# Substitutions in a minibinder for the low temperature requirement C protein

The target is the bacterial low temperature requirement C protein, or possibly one domain of it.

Target sequence: MKELVKELIQKRGVKIEDIAKLVFELQTKYLPITMDMCLEVVDSVLEKREVQNAVLTGICLDMAAEKGHMEEPLLSMLLTDEPLYGVDEILALSITNIYGSIAFTNYGYIDKTKMGIVGVINEHKNHQCNTFLDDLVSAIASAGCSKLAHNFVREQEGKSKKEREPD

Its binding site consists mainly of helices, with a short loop alongside. An 81-residue minibinder covers the site with its first and third helices.

Starting binder sequence: HHHHSSAEDAEDLEIFEFFYRHFRRILKMHLRKNGYKDDGKDEVFNGALNELDRLADRFYEEGISLEEFHADYLRLLLRFV

In silico complex, binder last:
């Protein structure tokens, strides 16, 4: 399932490295992290069945809309990224809700700033329906941010029990 | 806030106000999930919100960037993970 989901994301023009770069940019100012750590948490997020189901659903809906394989009025709502549709955000919340407050915070930040690959997706809507894609990418990156931060806290607690060493 | 003086800063201020409101709401939810109360008497709850409000004052008074505000907020959340 994970490899199929990764293939679908990449088929839509988003490299897994682009998602990991979002994690890096969001976390590097306050945590001592590497790009490899960012790739690891993104991979771990994509192992969750709930994440896999959300990505599959959203990308398949985007692709079906591109092909016209959808009844009106939903077809037009997806093709125009209708502002009052909102189901794409609900699907993204199914991912961020797993990972808590750091994920919620970063999802909102990415949505407002359109940073990194999300800005690229948002600008290239001419003949590709990306109604779900940008929300899903933002949610995966945000989930990765939360997992990375929780891993850091867990490691610091281990240090405190063996040796008290602030960084 | 005198480091943000141009008309183009109006968009940054609008984005900042959205983040401040949104982050404050999320911090309250986070604290409640961890057993702290929004009753005016919980020192941990009040202290965390006061720290967020002090971070926001740095945007207004010192002209810190949106990225710096966001990073400092994440550092605050991390204390309650």
């Amino acid at each position: 399932m994970k490899e199929l989901v990764k293939e679908l994301i990449q088929k839509r023009g988003v490299k897994i490295e682009d998602i990991a770069k979002l994690v890096f940019e969001l976390q590097t100012k306050y945590l001592p992290i590497t790009m490899d750590m960012c790739l690891e948490v993104v991979d771990s997020v994509l192992e969750k069945r709930e994440v896999q189901n959300a990505v599959l659903t959203g990308i398949c809906l985007d692709m079906a809309a591109e092909k016209g394989h959808m009844e009106e009025p939903l077809l037009s709502m997806l093709l125009t990224d209708e502002p009052l549709y909102g189901v794409d955000e609900i699907l993204a919340l199914s991912i961020t809700n797993i990972y808590g407050s750091i994920a919620f915070t970063n999802y909102g930040y990415i949505d407002k700033t359109k940073m990194g690959i999300v800005g690229v997706i948002n600008e290239h809507k001419n003949h590709q329906c990306n109604t779900f894609l940008d929300d899903l990418v933002s949610a995966i990156a945000s989930a990765g941010c939360s997992k990375l931060a929780h891993n850091f806290v867990r490691e610091q607690e281990g240090k405190s029990k063996k040796e008290r060493e602030p960084d | 806030h005198h480091h943000h003086s141009s008309a183009e800063d109006a968009e940054d201020l609008e984005i900042f106000e959205f983040f401040y409101r949104h982050f404050r709401r999320i911090l309250k939810m986070h604290l409640r999930k961890n057993g702290y109360k929004d009753d005016g008497k919980d020192e941990v709850f009040n202290g965390a919100l006061n720290e967020l409000d002090r971070l926001a004052d740095r945007f207004y008074e010192e002209g810190i960037s949106l990225e710096e505000f966001h990073a400092d907020y994440l550092r605050l959340l991390l204390r309650f993970v």

Binder helix 1 lies along the target from S101 to T113. Helix 3 meets part of the same stretch and also reaches target loop residues K29 and Y30, along with A149 and V153 on another target helix.

All structures and binding outcomes described here come from computational prediction, and none has been measured. Each round makes one substitution in the current lead, the best design up to that point, and is judged against it.

## Helix 1 beside target K112

Round 1 makes the substitution F18→W in the starting binder, where the phenylalanine rests against target K112. The change is predicted to strengthen binding, and the variant becomes the current lead. Tryptophan keeps the K112 contact and also reaches target G108, while on helix 3, binder E67 gains a salt bridge to target K29. Glycine has no side chain, so the larger ring probably benefits from the open space above G108.

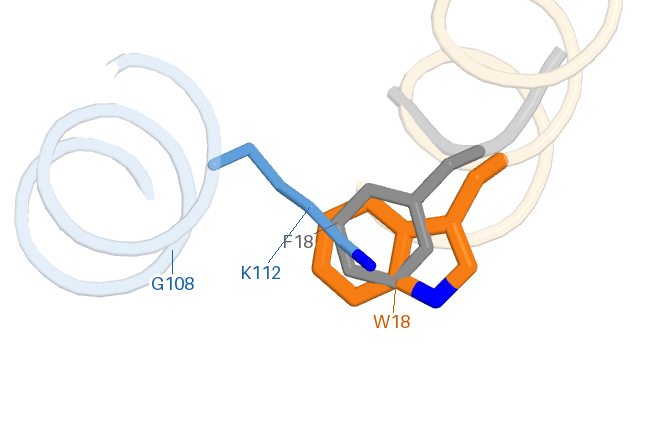
Binder F18→W beside target G108 and K112, with the old side chain in gray, the new one in orange and target residues in blue. These views use one predicted model apiece and draw its polar contacts as dashes; the text goes by what most predictions agree on, which may be fewer bonds.

## Helix 3 beside target Y30 and N106

Round 2 tests R75→A, shortening a binder arginine that lies against target Y30. The substitution is predicted to be neutral, and the current lead keeps R75. Alanine still touches Y30, which suggests that the arginine's length and charge add little here.

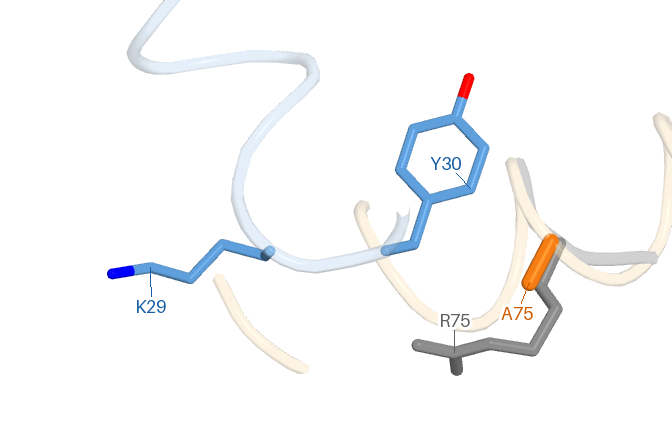
Binder R75→A with target K29 and Y30.

Binder H70 forms a hydrogen bond with target N106 and sits against target Y109. Round 3 introduces H70→V, which is predicted to weaken binding greatly and is not kept. Valine retains the Y109 contact, but the hydrogen bond disappears, and binder I26 loses contact with target T105. A nonpolar side chain probably leaves the N106 amide without a suitable partner.

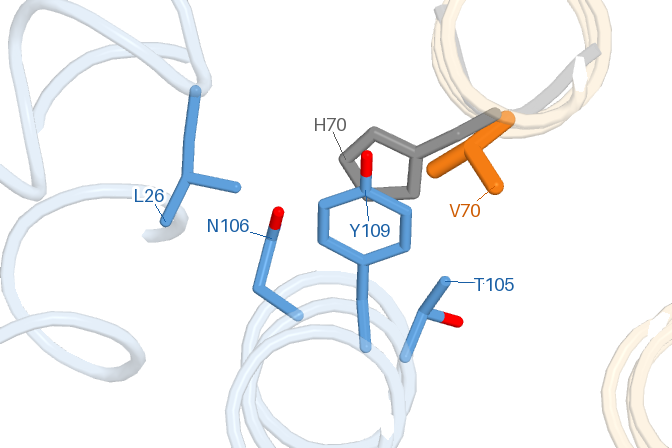
Binder H70→V among target L26, T105, N106 and Y109.

Round 4 replaces the same histidine with a polar residue, H70→N. This is predicted to be deleterious, though less so than valine, and H70 stays. Asparagine touches target Y109, and binder L74 gains a contact with target I102, but no bond to target N106 forms. Polarity alone seems insufficient: a hydrogen bond also needs the reach and orientation that histidine appears to supply.

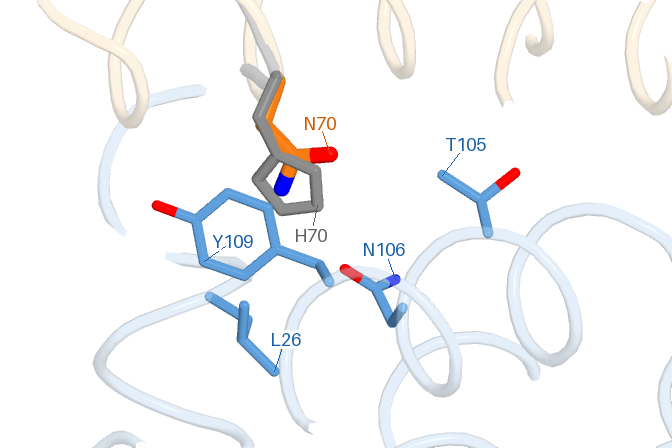
Binder H70→N among target L26, T105, N106 and Y109.

## The surface around target S101 and T105

In round 5, I26→N replaces a binder isoleucine nestled against target S101, F104 and T105. The substitution is predicted to destabilize the complex and is set aside. Asparagine only grazes those residues. Binder E67 also loses its salt bridge to target K29, and binder L74 its contact with T105. An amide is probably a poor match for the ring of F104 and the methyl group of T105.

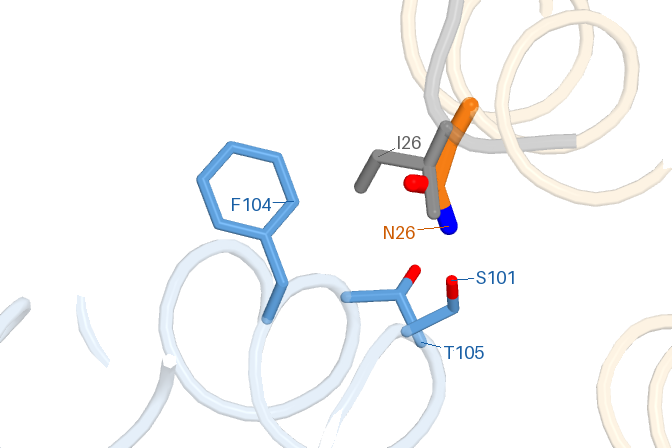
Binder I26→N facing target S101, F104 and T105.

Binder L74, on helix 3, contacts target Y30 and T105. Round 6 exchanges it for its isomer, L74→I. The exchange is predicted to be strongly deleterious, so leucine remains. The variant cannot be placed reliably on the target, leaving its contacts unknown. Isoleucine is similarly hydrophobic but branches closer to the backbone, so shape is the likely cause.

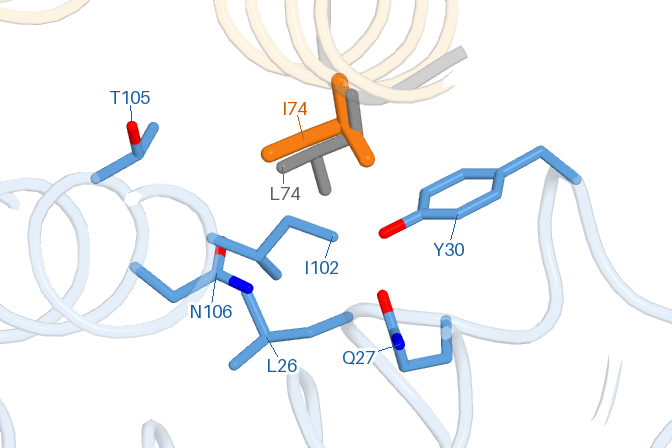
Binder L74→I with target L26, Q27, Y30, I102, T105 and N106.

Round 7 makes the opposite exchange, I26→L, at the binder position that spans target S101, F104 and T105. It is predicted to weaken binding, and the current lead is unchanged. Leucine holds on to F104 alone. New contacts elsewhere, from binder F19 to target G108 and from binder H70 to target T105 and N106, do not compensate. Together with round 5, this suggests that the position needs isoleucine's shape as well as its nonpolar character.

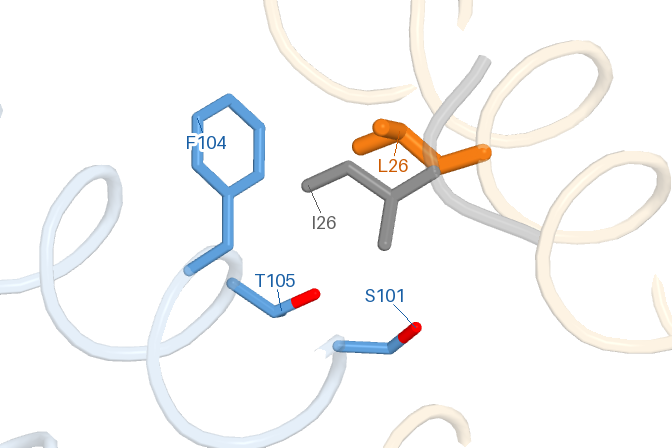
Binder I26→L facing target S101, F104 and T105.

Round 8 applies L77→V to a binder leucine that leans on target S101 and I102. This is predicted to destabilize the complex severely and is not adopted. No dependable bound arrangement emerges, so the explanation is tentative. Valine may be too short to reach the target, and it is generally less favorable than leucine in a helix.

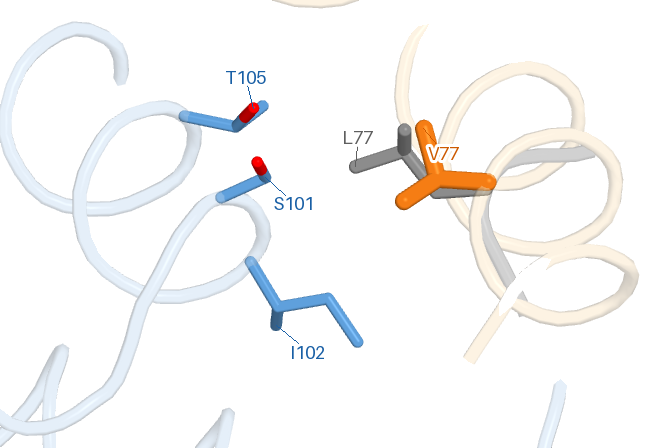
Binder L77→V near target S101, I102 and T105.

The ring of binder F23 touches target T105, and round 9 replaces it through F23→Q. Predicted binding is essentially unchanged, and the current lead retains F23. Glutamine makes only glancing contact with T105. Binder F19 picks up target G108, while binder I26 loses target S101 and binder L74 loses T105. The ring apparently contributes little, despite its place in the interface.

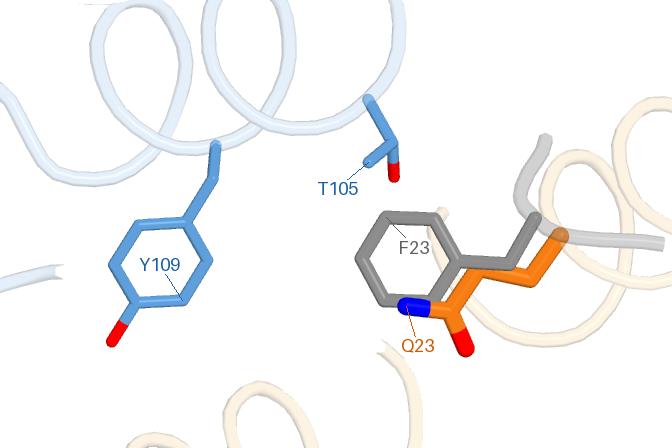
Binder F23→Q next to target T105 and Y109.

## The patch between target Y30 and V153

Round 10 examines L78→A, where the binder leucine bridges Y30 in the target loop and A149 and V153 on a target helix. The substitution is predicted to weaken binding sharply, and L78 is retained. The variant's position on the target is too uncertain for contacts to be assigned. Alanine's methyl group probably cannot fill the space among these largely nonpolar side chains.

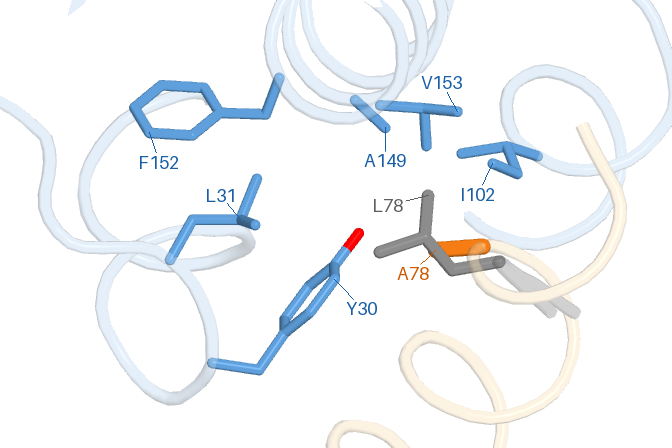
Binder L78→A with target Y30, L31, I102, A149, F152 and V153.

## Polar positions around the interface

In round 11, H22→I alters a binder histidine that just brushes target F104 and G108. The change is predicted to be deleterious and is dropped. Isoleucine makes no consistent contact with the target. The faint original contacts explain little, though a flat, polar ring may suit the accessible backbone near G108 better than a branched hydrocarbon does.

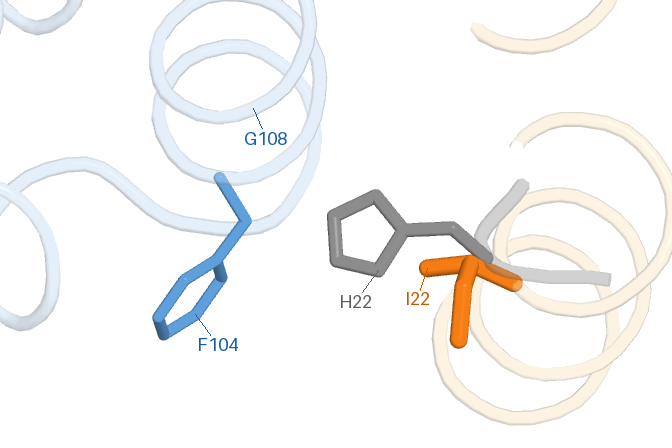
Binder H22→I opposite target F104 and G108.

Binder E67 lies against target K29 and forms a salt bridge with it. Round 12 tests E67→N, which is predicted to destabilize the complex, so glutamate stays. Asparagine gives up K29 and forms a hydrogen bond with target Y109. That neutral bond apparently does not make up for the pairing of opposite charges, although the loss of contact between binder I26 and target T105 may also contribute.

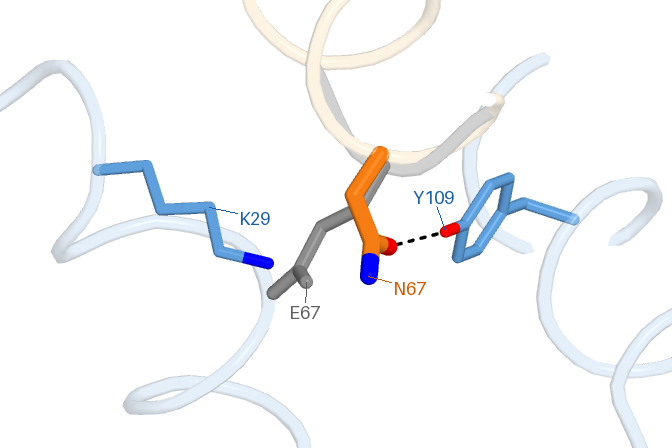
Binder E67→N with target K29 and Y109.

Round 13 makes R79→N at a binder position with no persistent target contact. It is predicted to weaken binding and is not carried forward. Asparagine finds no regular partner either, so contacts do not account for the result. One possibility is that asparagine, a poorer helix former than arginine, loosens the end of helix 3.

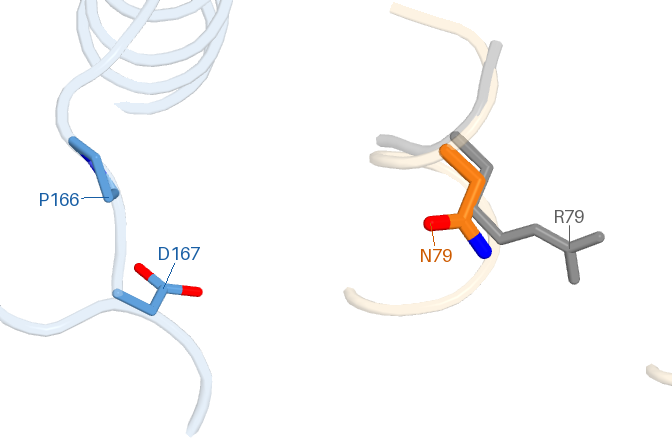
Binder R79→N shown with target P166 and D167.

## Helix 1 from target S101 to T113

Round 14 introduces H30→Q, replacing a binder histidine that touches target S101 and forms a hydrogen bond with it. The substitution is predicted to strengthen binding greatly, and it joins W18 in the current lead. Glutamine keeps both interactions with S101. The new contacts appear two helical turns away, where binder H22 forms hydrogen bonds to the backbone of target F104 and T105 and settles against G108. The more flexible glutamine may satisfy S101 while letting helix 1 sit more snugly.

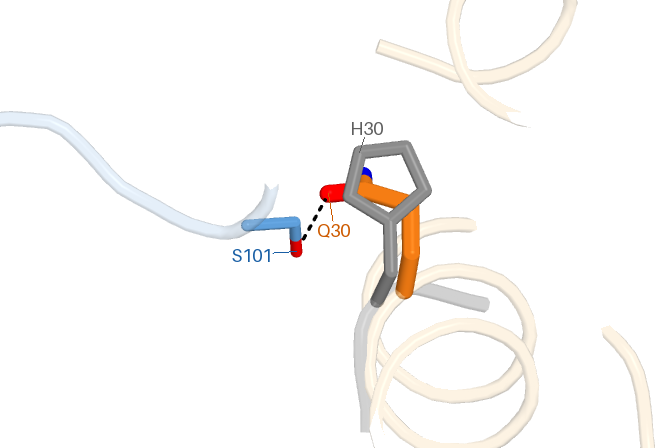
Binder H30→Q beside target S101.

Binder F19 spreads across target Y109, K112 and T113. In round 15, F19→L is predicted to be beneficial and is added to the current lead. Leucine keeps Y109 and K112 but no longer reaches T113. Binder H22 gains packing against target T105, while binder Y73 loses a hydrogen bond to that residue. The smaller side chain may allow a closer fit around H22, although the contacts alone do not settle this.

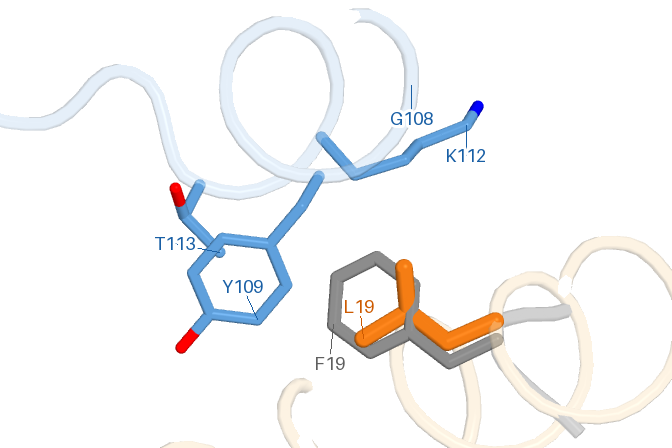
Binder F19→L with target G108, Y109, K112 and T113.

Round 16 returns to the binder phenylalanine resting on target T105, this time with F23→N. The substitution is predicted to be neutral, and the current lead stands. Asparagine scarcely reaches T105. Binder H22 loses its packing and backbone hydrogen bond there, while binder H70 trades packing on target L26 for packing on T105 and N106. As with glutamine, the interface seems able to adjust to the loss of the ring.

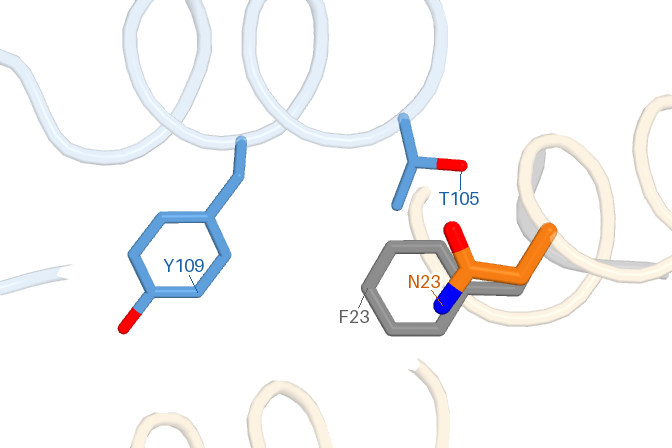
Binder F23→N next to target T105 and Y109.

## The whole interface

The best design of the series carries F18→W, F19→L and H30→Q. It is predicted to bind far more strongly than the starting design, and its interface is modelled with confidence.

Final binder sequence: HHHHSSAEDAEDLEIFEWLYRHFRRILKMQLRKNGYKDDGKDEVFNGALNELDRLADRFYEEGISLEEFHADYLRLLLRFV

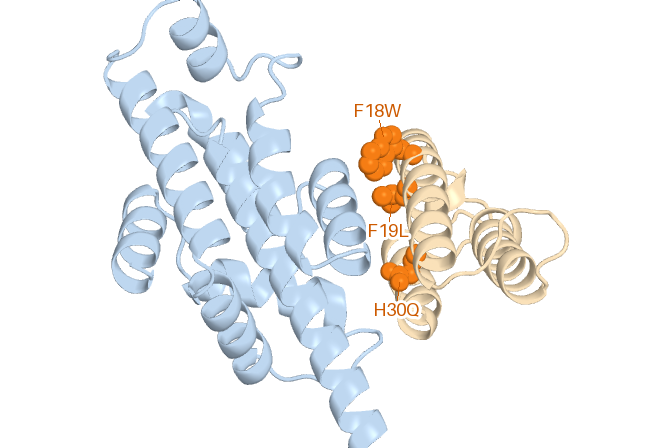
The final complex, with the target in pale blue, the binder in pale orange and the substituted side chains W18, L19 and Q30 as orange spheres.

For this target, the predictions favor a closely fitted nonpolar core. Binder L74, L77 and L78 cover the surface formed by target Y30, S101, I102, T105, A149 and V153, while binder I26 spans target S101, F104 and T105. Near target K112, the preference is for a large aromatic ring at binder position 18 and for leucine over phenylalanine at 19.

The favored polar residues are glutamine at binder position 30 for target S101, histidine at 70 for target N106, and histidine at 22 for the backbone of target F104 and T105. Binder E67 and R79 are each preferred to asparagine, although neither is a steady contact in the final complex. Binder positions 23 and 75 tolerate the smaller residues tried.

The predictions argue most strongly against shortening binder L77 or L78, moving the branch point of L74, or putting valine in place of H70. They also disfavor asparagine at 70, isoleucine at 22, and either asparagine or leucine at 26. At the core positions, the modelled interface depends on a side chain's shape and reach as well as on its chemical class.